The target is a bacterial DUF423 domain-containing protein.

Target sequence: MVKKFYTLGAFFAGLAVATGSFGAHGLQKMVPIERVGAWEKAVRYQMYHAFALFFVAWAIDKWAEQERTLTSAGWSFVAGIMLFSGSVYIRVFTGDLQTEYTTFFNPAYITPLGGVMMVVGWGLLMWGVWQAKE

Starting binder sequence: SALDEAPKVNQKAIAEEIKEVLDMAVDAGIMSKKEAKEILDLAQNPDDPFGYFDAFDKGMKIYAKSSPEKLQKFADLYDEAI

Here is the predicted structure of the unmutated complex.
């Protein structure tokens, strides 16, 4: 799990840099400025939780007896990035669809689920580290 | 020691974040106050860190049955709060 979470952390961090550069230089030519702000928040939260994956990888290596809890925190962060930041990226391009009622898969309904999953990840990480023996 | 008290403060902060989201769900009509309390109690299980997932599963089952009107109200509340 250690190598996997380091690799995922590096992947999401690199992607956040590329996505953020697009937001600064390309996106503002394609969508209203209000959506650029939402995009930038999604990039910022993605970067935070990419770094959290680095910490999870380090913590699993340090406190192997807590691997189950810490691994669960790591996957909660991955799910949180995909659901929160992923849904916001989609919403930036499909904003008009939110005013037309559609199926349950409206990305606006997914964003809160991503946010909750991030919070769960932090709760699991705190618990795993607190329970660890030094 | 000070380290022994830090997890309690942090655990309270996590519970407050979860409660804020649950309160929005209640305000949107997605769930009752009783259901929100049951979910919060699952998330705060001091003996089982995986209580968060039990809480999420219960909340998701209620969320998935909600009408589009209630889901939209909740999404609007959430977007305003963040």

All structures and binding outcomes described here come from computation rather than experiment.

## Step 1: F50A

The first parent sequence is the starting binder, whose F50, in helix 3, rests against target R68 and T69. Through F50A, predicted affinity for the target falls sharply, and the parent is retained. A50 makes no lasting contact, and binder P49 and Q11 lose target T69 and M126, respectively. A methyl group probably cannot cover the surface that the ring occupies.

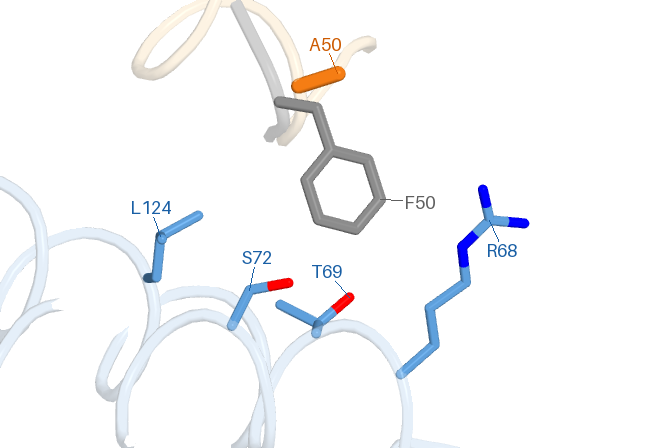
F50A near target R68, T69, S72 and L124, with the old side chain in gray, the new one in orange and target residues in blue. Only one of the repeated predictions is pictured each time, with dashes for its possible hydrogen bonds; some don't hold up in repeat predictions, and the text doesn't count them.

## Step 2: F50Q

The same phenylalanine, lying against target R68 and T69, is replaced by glutamine. The predicted consequence for complex formation is a large loss, and the parent stands. Q50 finds no stable partner, and the same neighboring contacts disappear as with alanine. Restoring length is therefore not enough, which suggests that the site needs a broad, nonpolar side chain.

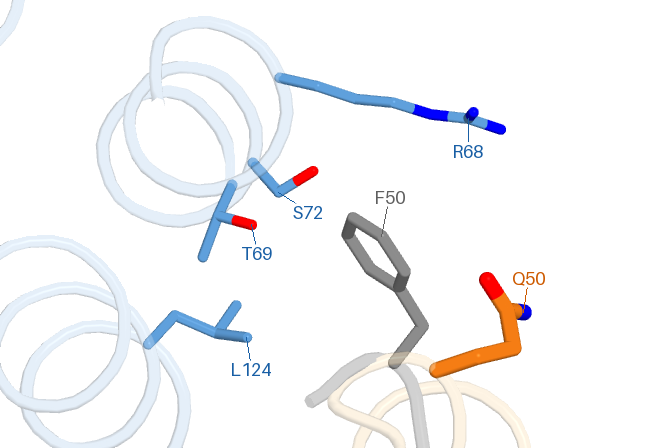
F50Q, shown with target R68, T69, S72 and L124.

## Step 3: L71Y

Binder L71, in helix 4, sits against target Y109. As a result of L71Y, predicted affinity is lost, and the substitution is discarded. Y71 keeps Y109 and also reaches target F104, while binder Q11 loses target M126. The contacts do not clearly explain the decline, although the larger, stiffer ring may fit less comfortably than leucine.

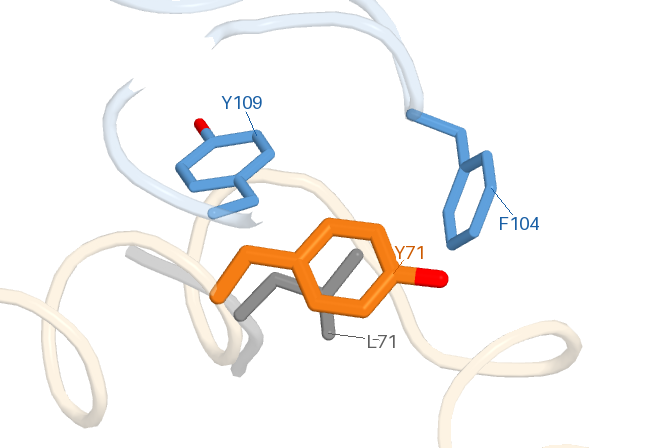
L71Y beside target F104 and Y109.

## Step 4: F53N and P68K

Binder F53, in helix 3, contacts target S72, V120 and L124, while binder P68, in helix 4, forms a backbone hydrogen bond to target Y109. With F53N and P68K together, modelled affinity falls steeply, and neither is kept. K68 preserves the hydrogen bond, but N53 only grazes V120 and L124. Binder I14 also loses target V119, and binder P49 and F50 lose target T69. A small polar amide is plausibly a poor cover for this largely hydrophobic patch, but this step alone cannot separate the two substitutions.

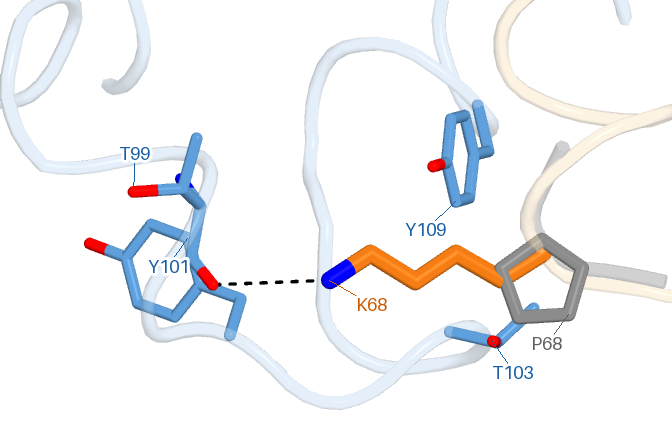
P68K, shown with target T99, Y101, T103 and Y109.

## Step 5: I18V

Binder I18, in helix 1, touches target V119, and I18V shortens it by one carbon. The computed effect on complex formation is a large loss, so the parent is unchanged. V18 no longer holds V119. Binder L3 gains target W130, but P49 and F50 lose target T69, and Q11 loses target M126. Such scattered changes suggest that the isoleucine helps to seat helix 1 and, with it, the rest of the binder.

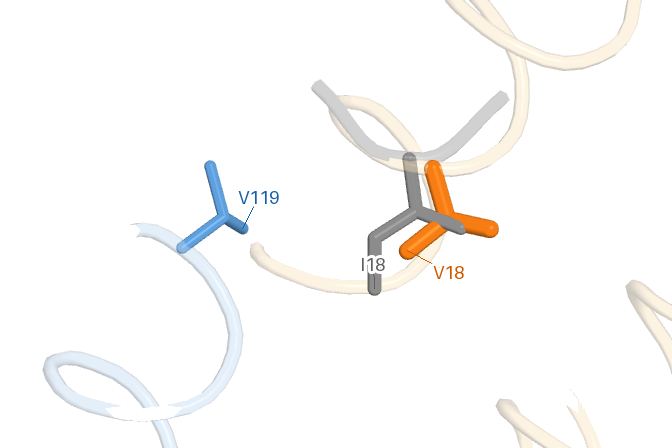
I18V next to target V119.

## Step 6: P7F

Binder P7, early in helix 1, lies against target W130. As a result of P7F, predicted affinity is gained, and this variant becomes the parent sequence. F7 spans target M126, W127 and W130. Binder D4 acquires a hydrogen bond to W130 and binder F50 reaches target L124, although Q11 releases M126. The phenyl ring probably suits this cluster of methionine and tryptophan side chains, and removing a proline may also steady the helix.

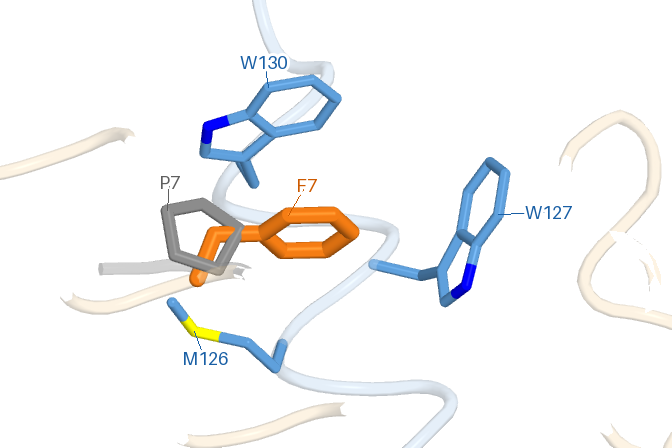
P7F among target M126, W127 and W130.

## Step 7: F53Y and M60L

Both positions lie in binder helix 3, where F53 now contacts target S72 and L124, and M60 contacts target L113. Through F53Y and M60L, predicted affinity rises, and both pass into the parent. Y53 lies against S72, V120 and L124, and forms hydrogen bonds to S76 and the backbone of S72. L60 keeps L113, which binder F56 now also touches. Tyrosine appears to preserve the hydrophobic cover while offering a hydroxyl to the polar edge of the patch. Leucine may also contribute, since neither substitution is tested alone.

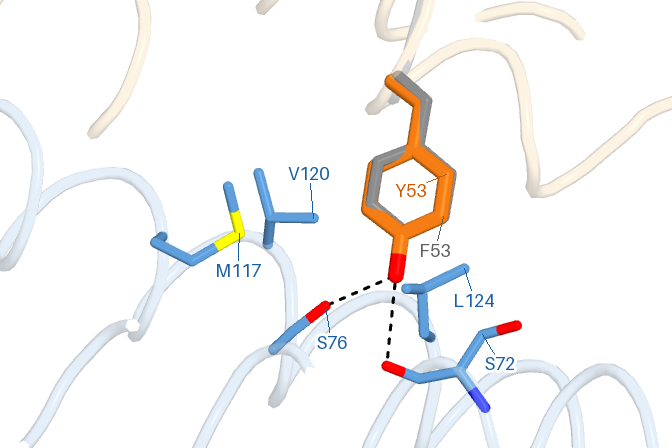
F53Y, shown with target S72, S76, M117, V120 and L124.

## Step 8: P49T

Binder P49, in helix 3, rests against target T69 and W127. The predicted consequence of P49T is a large loss of binding, and proline stays. T49 keeps both partners and even adds a hydrogen bond to W127, while binder F50 loses a contact with target S72. These changes do not account for the size of the drop. One possibility is that the rigid proline ring sets the local backbone in a way that threonine cannot.

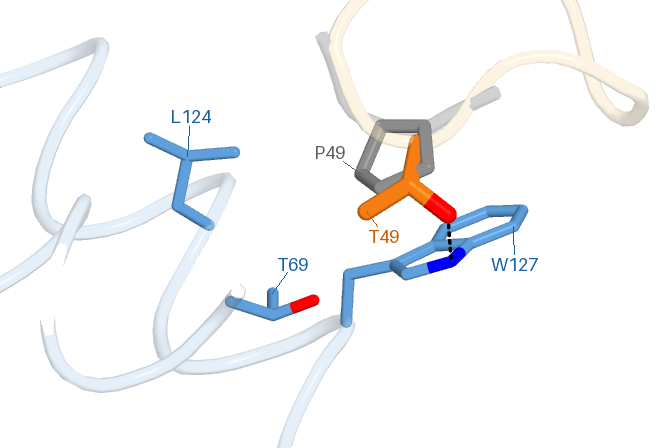
P49T near target T69, L124 and W127.

## Step 9: P46L and D79N

Binder P46, in a loop, only brushes target W127, whereas binder D79, in helix 4, forms a salt bridge with target R91. As a result of P46L and D79N, computed affinity declines, and the pair is dropped. L46 settles against W127, and N79 retains a hydrogen bond to R91 without the charge pairing. Binder Q11 gains a hydrogen bond to the backbone of target G123, and binder F50 loses target S72. Neutralizing the arginine's partner is a plausible cause, although this step does not isolate it.

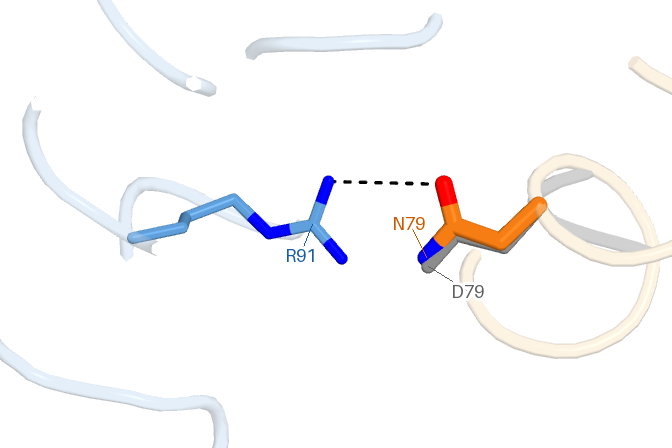
D79N opposite target R91.

## Step 10: E17L

Binder E17, in helix 1, leans on target V119. With E17L, predicted affinity holds steady, and the parent keeps its glutamate. L17 touches the same valine, while binder I14 loses target W122. The carbon portion of glutamate may already supply what this contact needs, leaving little for a more hydrophobic residue to add.

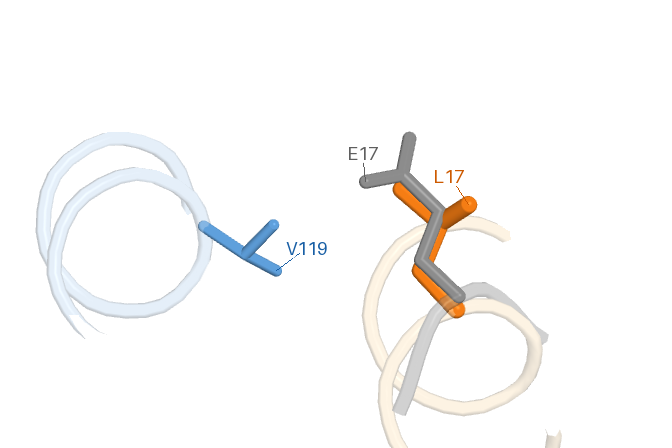
E17L beside target V119.

## Step 11: P46L

P46L is now made alone, replacing the loop proline that brushes target W127. It makes essentially no difference to predicted complex formation and is not adopted. L46 again lies against W127, and binder F50 again loses target S72, so the two changes may offset each other or simply matter little. Because the parent is the same as in step 9, the decline there points to D79N and the loss of its salt bridge.

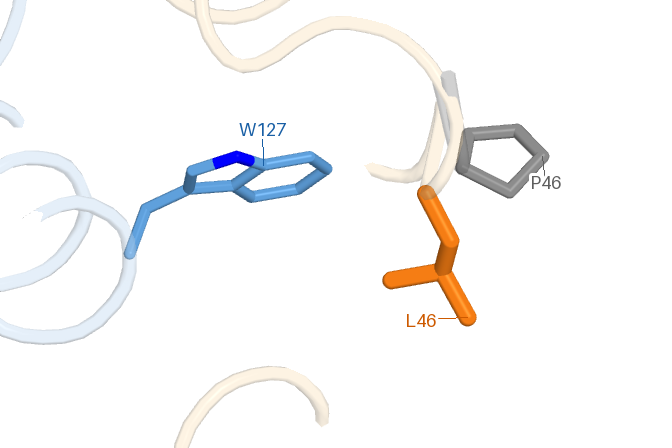
P46L next to target W127.

## Step 12: L3E

Binder L3, near the start of helix 1, makes only glancing contact with target W130. As a result of L3E, modelled affinity is gained, and the variant becomes the parent sequence. E3 merely skims target M126 and W130, while binder Q11 forms a hydrogen bond to the backbone of target G123. Direct contacts do not explain the gain. Glutamate is generally favorable near a helix N terminus and tolerates exposure better than leucine, so the benefit may be indirect.

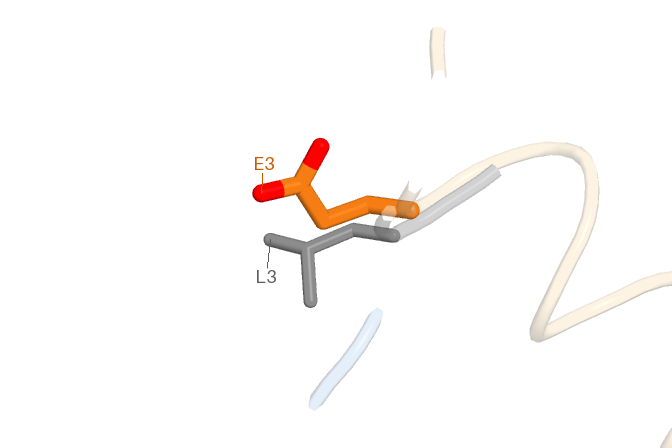
L3E, with no target residue close enough to be drawn.

## Step 13: D48Y

Binder D48, in the loop before helix 3, lies just within reach of target W127. Through D48Y, predicted affinity stays about level, and the parent is retained. Y48 is equally marginal in its contact with the tryptophan. The position probably lies too far toward the rim for an aromatic ring to bury useful surface.

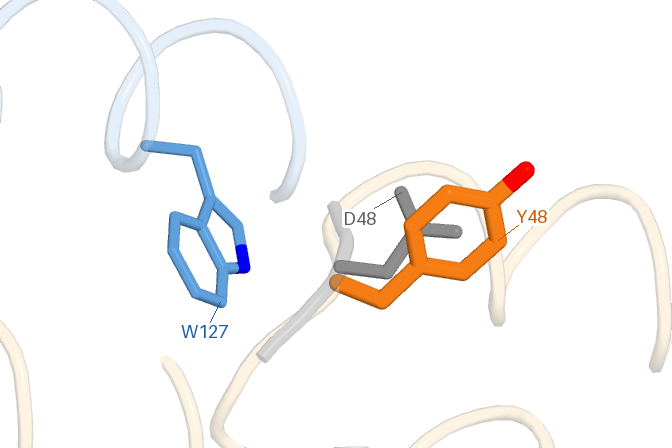
D48Y near target W127.

## Step 14: P68K

Binder P68 now touches target F104 as well as forming its backbone hydrogen bond to target Y109. For P68K alone, the computed consequence is no appreciable difference, and proline is kept. K68 lies against Y109, without the hydrogen bond or the F104 contact, perhaps compensating with its long aliphatic stem. This tolerance suggests that F53N drives the loss in step 4, although the parent has changed since then.

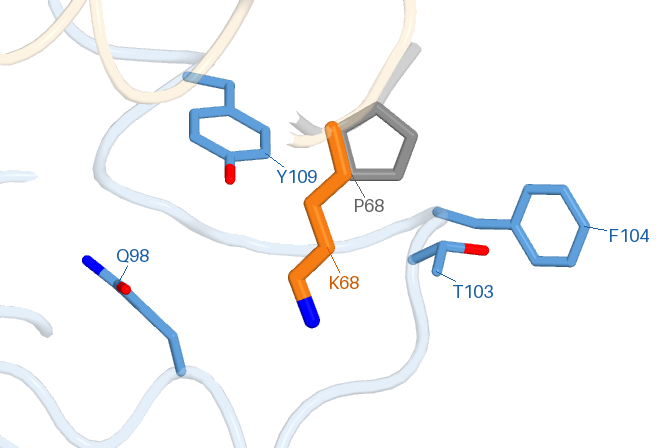
P68K, shown with target Q98, T103, F104 and Y109.

## Step 15: F7R

Binder F7 covers target M126, W127 and W130. As a result of F7R, predicted affinity is lost, and the substitution is set aside. R7 only grazes W127, W130 and Q131. Binder Q11 moves against W127, but the hydrogen bonds from D4 to target W130 and from Q11 to target G123 disappear, as does the contact of binder E17 with target V119. Arginine can stack on tryptophan, but here a flexible, charged chain seems to anchor helix 1 less well than a phenyl ring.

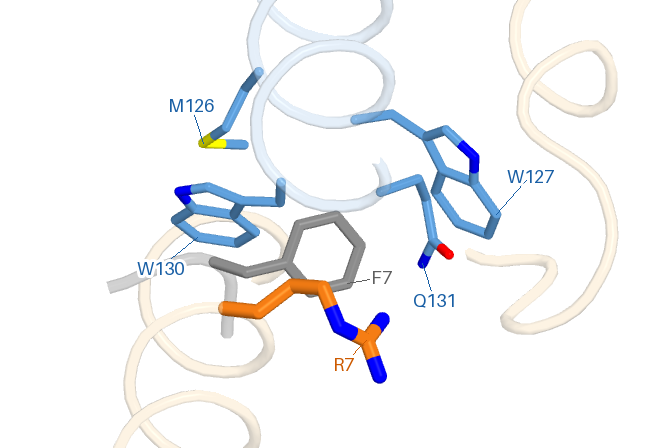
F7R among target M126, W127, W130 and Q131.

## Step 16: F7A and E16G

F7A removes the ring that covers target M126, W127 and W130, while E16G alters a helix 1 residue with no persistent target contact. Together they lower predicted affinity, and the parent stands. A7 scarcely reaches target W130 and Q131, and G16 remains out of contact. The D4 and Q11 hydrogen bonds are again lost, and binder I14 releases target V119. Losing the ring would fit the other results at position 7, but glycine can weaken a helix, so either substitution may contribute.

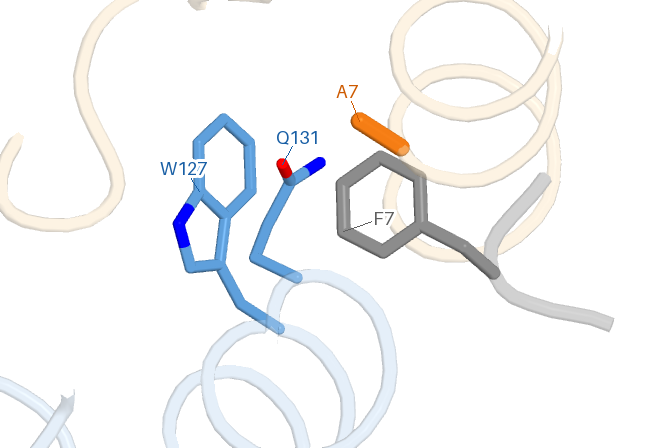
F7A near target W127 and Q131, with the old binder superimposed on the new pose.

## Final design and target preferences

The best design is the parent sequence from step 12, which carries L3E, P7F, F53Y and M60L. Its interface is modelled with confidence, and it is predicted to bind far better than the starting binder.

Final binder sequence: SAEDEAFKVNQKAIAEEIKEVLDMAVDAGIMSKKEAKEILDLAQNPDDPFGYYDAFDKGLKIYAKSSPEKLQKFADLYDEAI

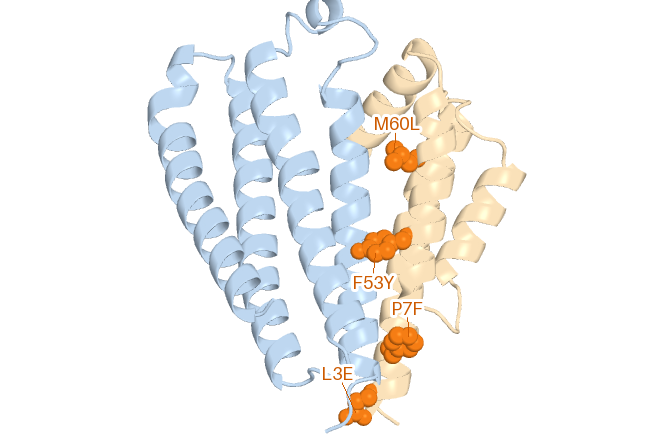
The whole final complex, with the target in pale blue, the binder in pale orange and side chains that differ from the start as orange spheres.

The predictions favor broad nonpolar coverage of the target's helical surface, with polar partners at specific points. In binder helix 1, they favor an aromatic ring at position 7 against target M126, W127 and W130, isoleucine over valine at 18, and glutamate over leucine at 3. In helix 3, they favor proline at 49, phenylalanine at 50, and an aromatic at 53 over target V120 and L124, where tyrosine can also reach S72 and S76. Binder Y52, F56 and L60 extend this cover toward target L113, although 52 and 56 are never varied. In helix 4, the preferences are leucine over tyrosine at 71, beside target Y109, and an acidic residue at 79, facing target R91.

The substitutions tried at binder positions 17, 46, 48 and 68 make little predicted difference alone. The predictions argue against replacing the interface rings with small, charged or amide side chains, trimming I18, and neutralizing D79. They also caution against trusting an added contact for its own sake, since L71Y and P49T each add one while lowering predicted affinity.